Researcher: We start from a nanobody and its target, a bacterial DUF1653 domain-containing protein.

Target: MSDLITPGKYMHYKGNVYEVLGTAKHSETEEDLVLYFPAKTPGQLWVRPLAMFLEYIELNGEKTQRFKKIQ

Starting nanobody: QVQLQESGGGLVQAGGSLRLSCAVSGSISRIDVGGWYRQAPGKQREFVASIWSSGKIYYRDSVKGRFTISRDNAKNTVYLQMNSLKPEDTAVYYCNAVEIFFDGGVRADLYWGQGTQVTVSS

Here is the predicted structure of the unmutated complex.
């Protein structure tokens, strides 16, 4: 399977920028997880299910990507 | 406490090569992700390369084919071989290491080195 998420900078739809490391598979559940950290505060790593990272959200009746790769 | 010590930086002419090392020590059981980032003056830190315990390797597009990331698990060390260096590769290079835990949930610890200067002259 090709990676849907590649390392680089992603922008949250509210404007915050995150560095994404990529995806890991949960060793027990086999769920795919995205590893990332806020670009402004690189000392803390966040983890979130891949499906939730890739979600579209609805703003004012328009679908928008929750996270969009910018670099 | 976990410490990352970068080495191998320096001054090199365009077209030259350098090999960076990142020795990881302290209270870390394994390196699940080893990576290299760089930051030039006045710019944001940017991703360069990473190597995952799963075998996955990623590169920034602008370094693909010129840089090679590798690791030595016995020495707990991550390497970046940099060939065909260009002046735009000039930056402070930082390594990082990630340890992932699945005990009672999912969490991960992220550690950074202090950085090593790479300067590529034309």
């Amino acid at each position: 399977m090709s990676d849907l998420i590649t390392p680089g900078k992603y922008m949250h739809y509210k404007g915050n920028v995150y560095e994404v490391l990529g995806t890991a598979k949960h060793s027990e559940t086999e769920e795919d997880l995205v590893l990332y950290f806020p670009a402004k505060t690189p000392g803390q790593l966040w983890v979130r299910p891949l499906a939730m990272f890739l979600e579209y959200i609805e703003l004012n009746g328009e679908k928008t990507q929750r996270f969009k790769k910018i670099q | 406490q976990v410490q990352l010590q970068e080495s191998g930086g320096g001054l090199v002419q365009a077209g030259g090569s350098l090999r960076l090392s990142c020795a990881v020590s302290g209270s870390i059981s394994r390196i699940d992700v080893g990576g290299w980032y760089r930051q030039a003056p006045g710019k944001q830190r940017e991703f360069v390369a990473s190597i995952w315990s799963s075998g996955k390797i990623y590169y920034r597009d602008s370094v693909k084919g010129r840089f090679t990331i590798s690791r030595d698990n016995a020495k707990n060390t991550v390497y970046l071989q940099m060939n065909s260096l260009k002046p735009e590769d000039t930056a402070v290079y930082y390594c990082n290491a990630v340890e992932i835990f699945f005990d009672g949930g999912v969490r991960a610890d992220l550690y950074w080195g202090q950085g090593t200067q790479v300067t590529v002259s034309s």

How does it sit?

Modeller: Numbering is sequential along each chain, not by an antibody scheme. Binder W52 in CDR2 lies across target strand residues L21 to A24. CDR3 covers target H26, S27 and the hydrophobic L33, L35, F37, L45 and V47. The framework contributes too, with binder F47 against target P7, and Y37 and W112 against target F37. All structures and binding changes here are computed, not measured in the lab.

Researcher: Binder W52 spans that strand, and A108 meets target L45. How does W52L+A108I alter recognition?

Modeller: Predicted recognition worsens sharply. No reliable binding arrangement emerges. Leucine may cover too little of the strand, though isoleucine could also crowd position 108.

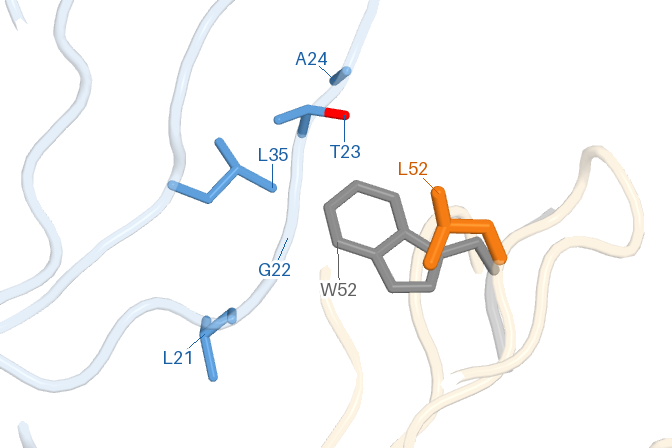
W52L beside target L21 to A24 and L35, with the old side chain gray, the new one orange and target residues blue. Throughout, dashed lines are the polar contacts of just the one model drawn; only those that persist from model to model count as bonds in the text.

Researcher: Binder K56 forms a salt bridge with target D3. Would pairing the same W52 edit with arginine there, W52L+K56R, mature affinity?

Modeller: No, predicted affinity erodes badly. Placement is again uncertain. Arginine keeps the charge, so suspicion falls on the shared loss of tryptophan.

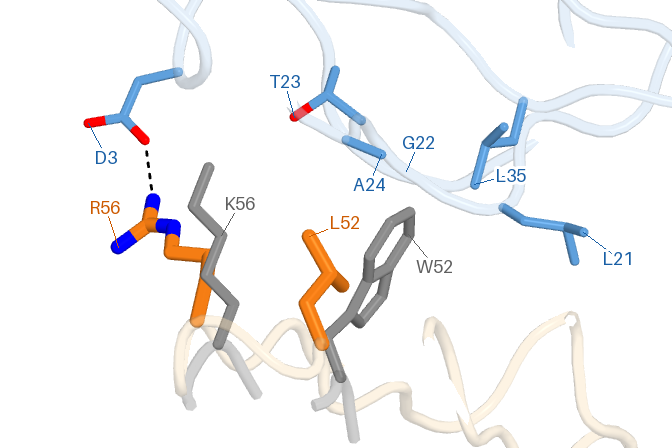
W52L+K56R beside target D3, L21 to A24 and L35.

Researcher: Neither F101 nor D109 in the binder's CDR3 touches the target consistently. Does F101T+D109E improve binding?

Modeller: Yes, binding is predicted to improve, and this becomes the current lead. T101 makes no lasting contact and E109 only grazes target L45, so contacts don't explain the gain.

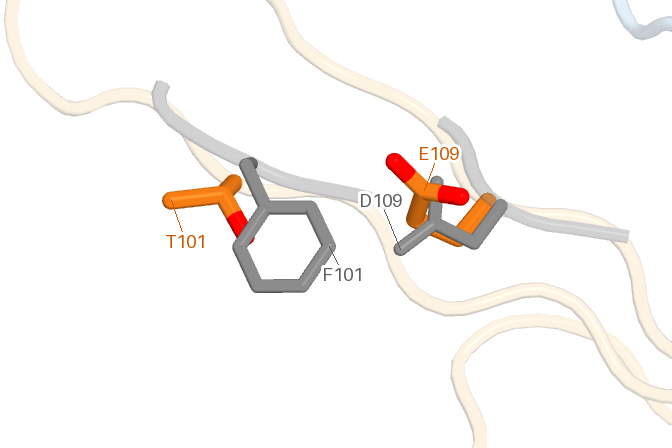
F101T+D109E, with no target residue close enough to draw.

Researcher: In this lead, binder W52 still spans the strand, while K56 hydrogen-bonds to the target T23 backbone. What does W52F+K56R do to recognition?

Modeller: It worsens greatly in the prediction. R56 forms a salt bridge with target D3, but F52 rests only against G22. The strand seems to need tryptophan's breadth, beyond mere aromaticity.

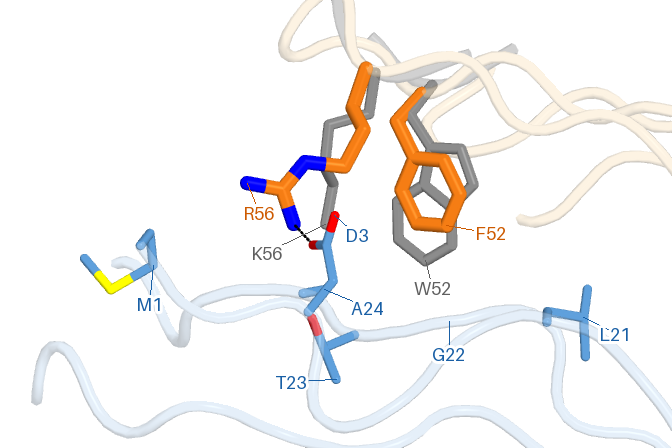
W52F+K56R beside target M1, D3 and L21 to A24.

Researcher: Binder S50 in CDR2 brushes target P7, and G105 in CDR3 brushes H26. Is S50H+G105Y affinity-maturing?

Modeller: No, computed affinity falls steeply. H50 contacts target P7 and L21, hydrogen-bonding to the latter's backbone, and binder Y37 reaches target E19. Y105 finds no stable partner. The added contacts don't explain the loss; replacing glycine might strain the loop.

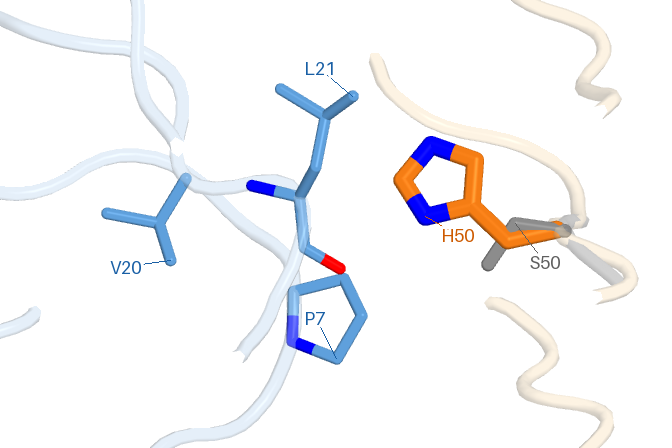
S50H beside target P7, V20 and L21.

Researcher: Binder Y58 in CDR2 rests on target P7, and F102 on H26 and S27. Does Y58T+F102W improve binding?

Modeller: No, predicted binding is much worse. The complex has no dependable geometry. Threonine may leave the proline uncovered, or tryptophan may fit the other site poorly.

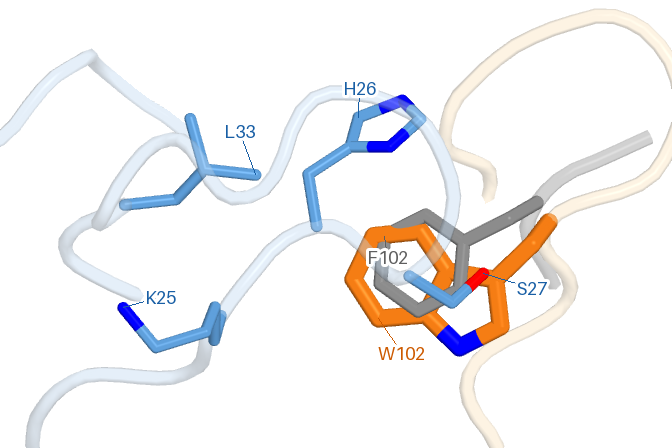
F102W beside target K25, H26, S27 and L33.

Researcher: Back to binder W52 on the strand and A108 by target L45. How does W52V+A108W affect recognition?

Modeller: Modelled recognition deteriorates severely. The nanobody cannot be placed with confidence. Valine probably covers too little strand, and tryptophan may overfill the alanine's space.

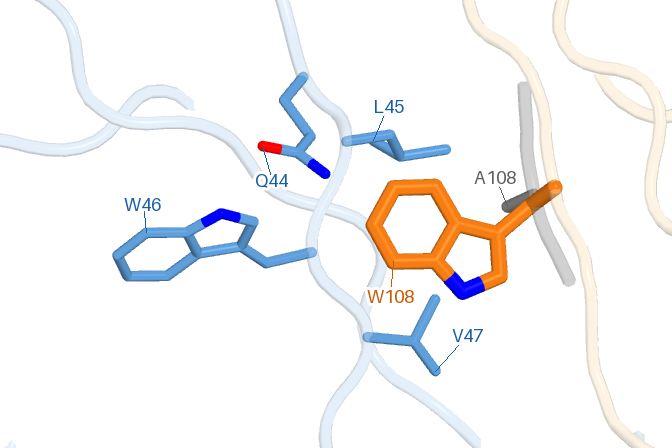
A108W beside target Q44 to V47.

Researcher: Binder I100 contacts target L35, while D103 has no regular partner. Would I100L+D103T mature affinity?

Modeller: Yes, predicted affinity matures, and both edits join the current lead. L100 keeps target L35, and T103 just reaches E28. Leucine may fit better, or removing a negative charge near that glutamate may ease repulsion.

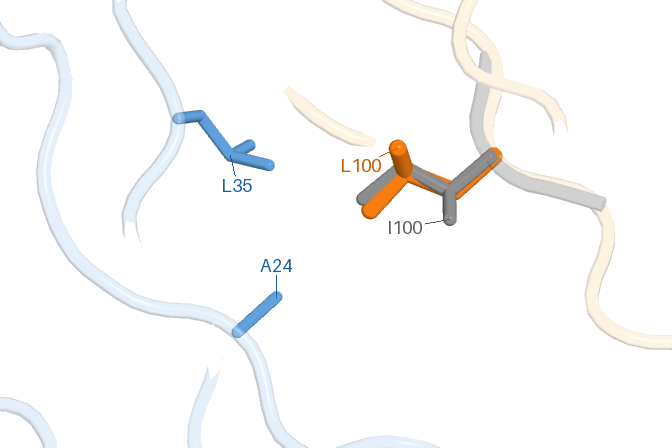
I100L beside target A24 and L35.

Researcher: Binder L100 now sits against target L35, and F102 against H26 and S27. Does L100R+F102Y improve binding?

Modeller: No, it is expected to bind far worse. R100 trades target L35 for a hydrogen bond to the K25 backbone, and Y102 only skims S27. Binder K56 switches from target T23 to D3. Polar contacts apparently cannot replace the lost packing.

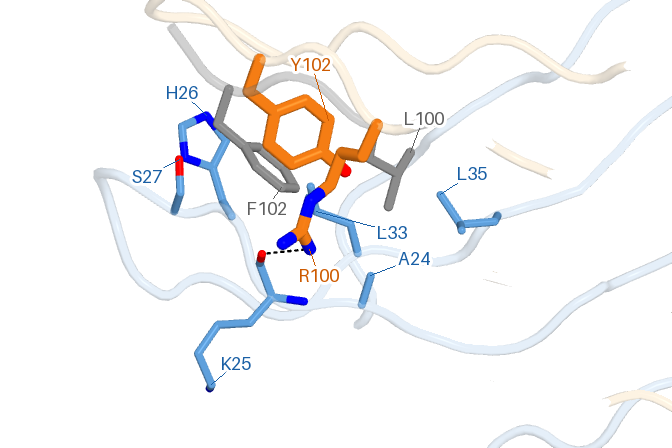
L100R+F102Y beside target A24 to S27, L33 and L35.

Researcher: Binder K56 bonds to the target T23 backbone, and F102 covers H26 and S27. How does K56N+F102L change recognition?

Modeller: Predicted recognition worsens. N56 merely brushes target M1. Binder L102 and G104 gain backbone hydrogen bonds to target S27 and E28, respectively, but W52 loses A24. Lysine's reach and the ring's packing may both be missed.

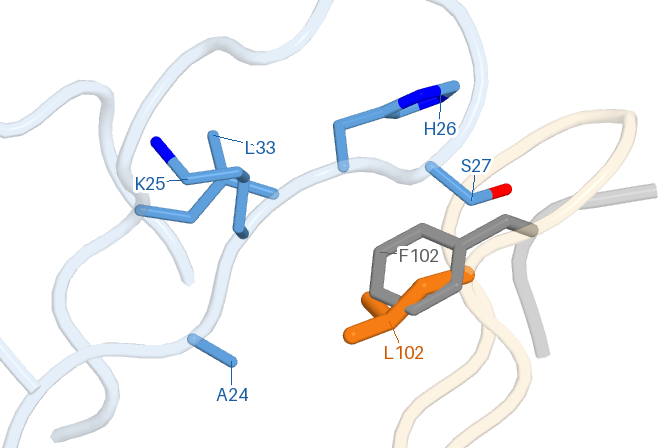
F102L beside target A24 to S27 and L33.

Researcher: Binder V98 touches target L45. Would V98Y+F102R, also replacing the ring against target H26 and S27, count as maturation?

Modeller: No, affinity is predicted to drop heavily. No convincing complex forms. Tyrosine may be too bulky at 98, and arginine a poor substitute for a nonpolar ring.

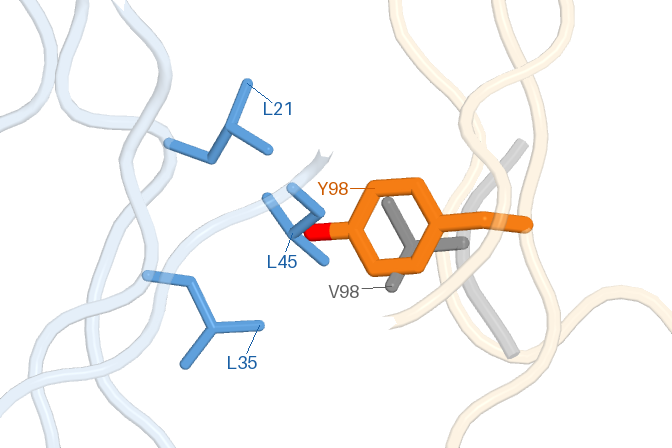
V98Y beside target L21, L35 and L45.

Researcher: Binder L100 meets target L35, while T101 lacks a steady contact. Does L100I+T101P help binding?

Modeller: No, modelled binding is far weaker. I100 only grazes target A24 and L35, and P101 has no consistent partner. Binder W52, K56 and V98 lose target A24, T23 and L45, respectively. Isoleucine reached L35 in earlier designs, so proline may be distorting CDR3.

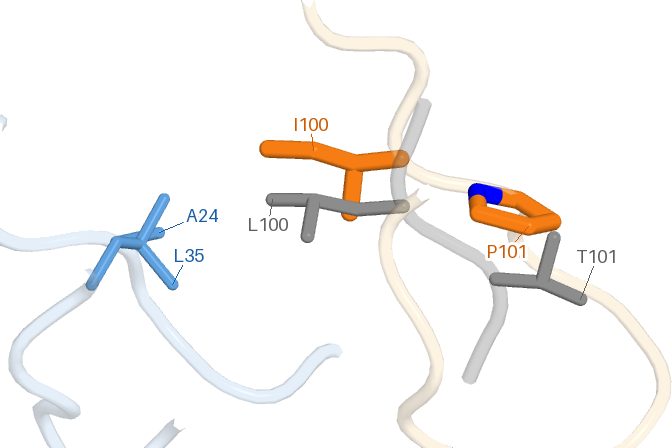
L100I+T101P beside target A24 and L35.

Researcher: Binder A108 and L110 both contact target L45, and L110 also meets F37. How does A108F+L110V alter recognition?

Modeller: Computed recognition worsens considerably. F108 adds target V47, V110 adds G43, and both make backbone hydrogen bonds. Yet binder W52, V98 and F102 lose target A24, L45 and H26, respectively. Local gains seem to pull the wider interface out of position.

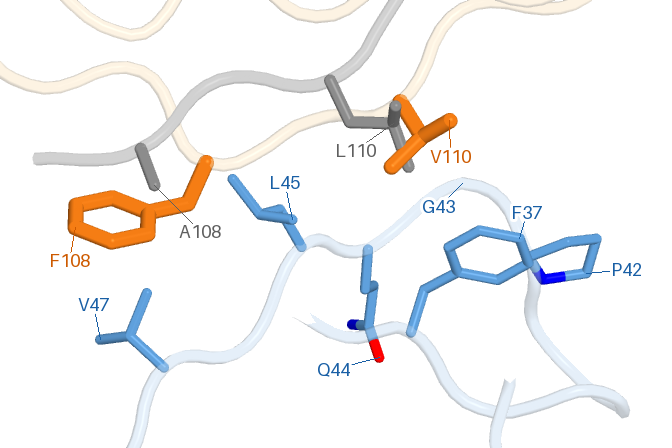
A108F+L110V beside target F37, P42 to L45 and V47.

Researcher: Binder Y58 rests on target P7, here also hydrogen-bonding to D3, and L110 lies against F37 and L45. Is Y58E+L110K a maturing change?

Modeller: No, expected affinity erodes sharply. The binding mode is unresolved. Glutamate could repel target D3, while lysine would put a charge in a hydrophobic patch.

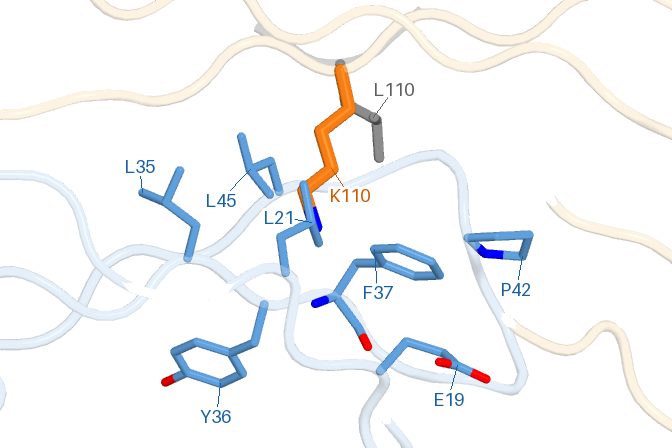
L110K, laid onto the earlier design's pose, near target L21, L35, F37 and L45.

Researcher: Binder V33 in CDR1 lightly touches target L35, as T103 does E28. Does V33G+T103S improve binding?

Modeller: No, predicted binding is worse. G33 loses its contact, while S103 still grazes target E28. Binder Y37 gains target E19 and L21, and L110 gains L21, but W52 loses T23 and A24, and K56 its hydrogen bond. Valine may help hold CDR2 in place.

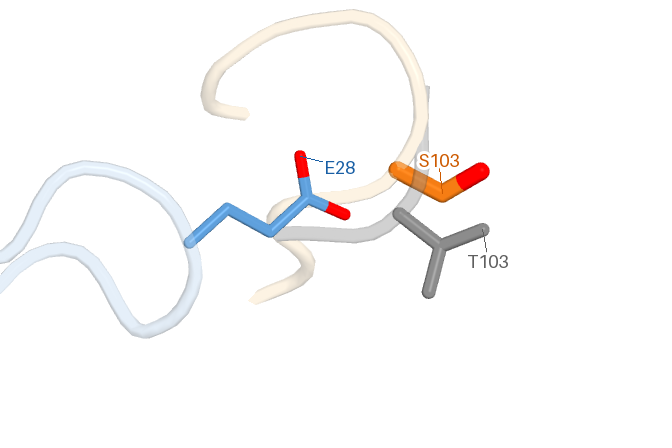
T103S beside target E28.

Researcher: Binder S29 in CDR1 has no stable contact, and L110 meets target F37 and L45. What does S29R+L110I do to recognition?

Modeller: Predicted recognition improves, making this the current lead. I110 keeps both partners and adds target G43, while R29 stays unengaged. Isoleucine may fill the patch better, though arginine could contribute indirectly.

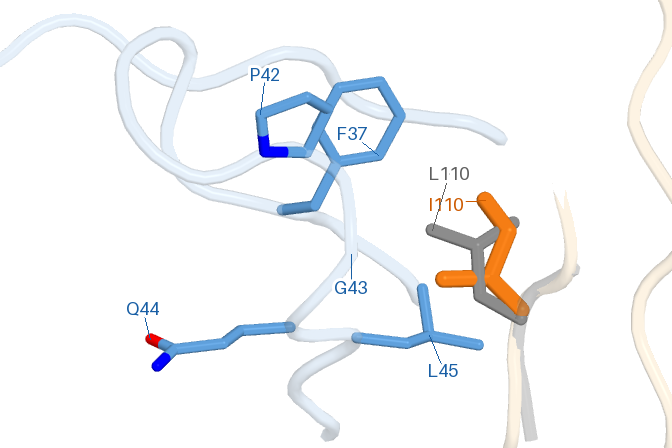
L110I beside target F37 and P42 to L45.

Researcher: Binder Y58 lies on target P7, and F102 on H26 and S27. Would Y58R+F102L mature affinity?

Modeller: No, predicted affinity erodes substantially. R58 keeps target P7 and forms a salt bridge with D3. Binder L102 and G104 make backbone hydrogen bonds along target H26 to E28, but W52 loses A24, as in the other F102L variant. That suggests the loop settles differently without the ring, disturbing the strand contact.

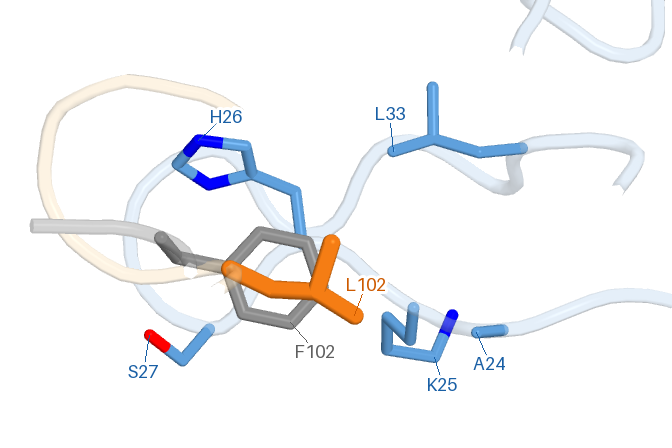
F102L near target A24 to S27 and L33.

Researcher: Which design comes out best overall?

Modeller: The one carrying S29R+I100L+F101T+D103T+D109E+L110I. It is predicted to bind far better than the start, with a confidently modelled interface in which binder W52 also reaches target L35.

Final nanobody: QVQLQESGGGLVQAGGSLRLSCAVSGSIRRIDVGGWYRQAPGKQREFVASIWSSGKIYYRDSVKGRFTISRDNAKNTVYLQMNSLKPEDTAVYYCNAVELTFTGGVRAEIYWGQGTQVTVSS

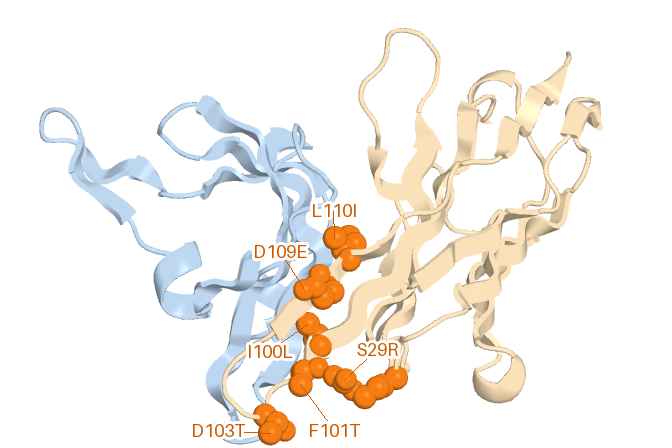
The final complex, with the target pale blue, the binder pale orange and side chains that differ from the start as orange spheres.

Researcher: What does this target want from a binder?

Modeller: Edits came in pairs, so individual preferences are inferences. The predictions favor broad, mostly nonpolar coverage: binder W52 across target L21 to A24, F102 against H26 and S27, and Y58 with F47 over P7. K56 supplies a hydrogen bond to the target T23 backbone.

They also favor aliphatic side chains on the target's hydrophobic surface: binder L100 against L35, I110 against F37, G43 and L45, V106 against L33 and V47, and compact V98 and A108 beside L45. Framework Y37 and W112 support this around target F37. Peripheral binder positions 29, 101, 103 and 109 appear to have room for change.

The predictions argue against replacing the binder's aromatics at 52, 58 and 102, adding charge at 100 or 110, adding bulk at 98 or 108, and introducing proline at 101. Extra hydrogen bonds or salt bridges do not appear to compensate when the existing packing is lost.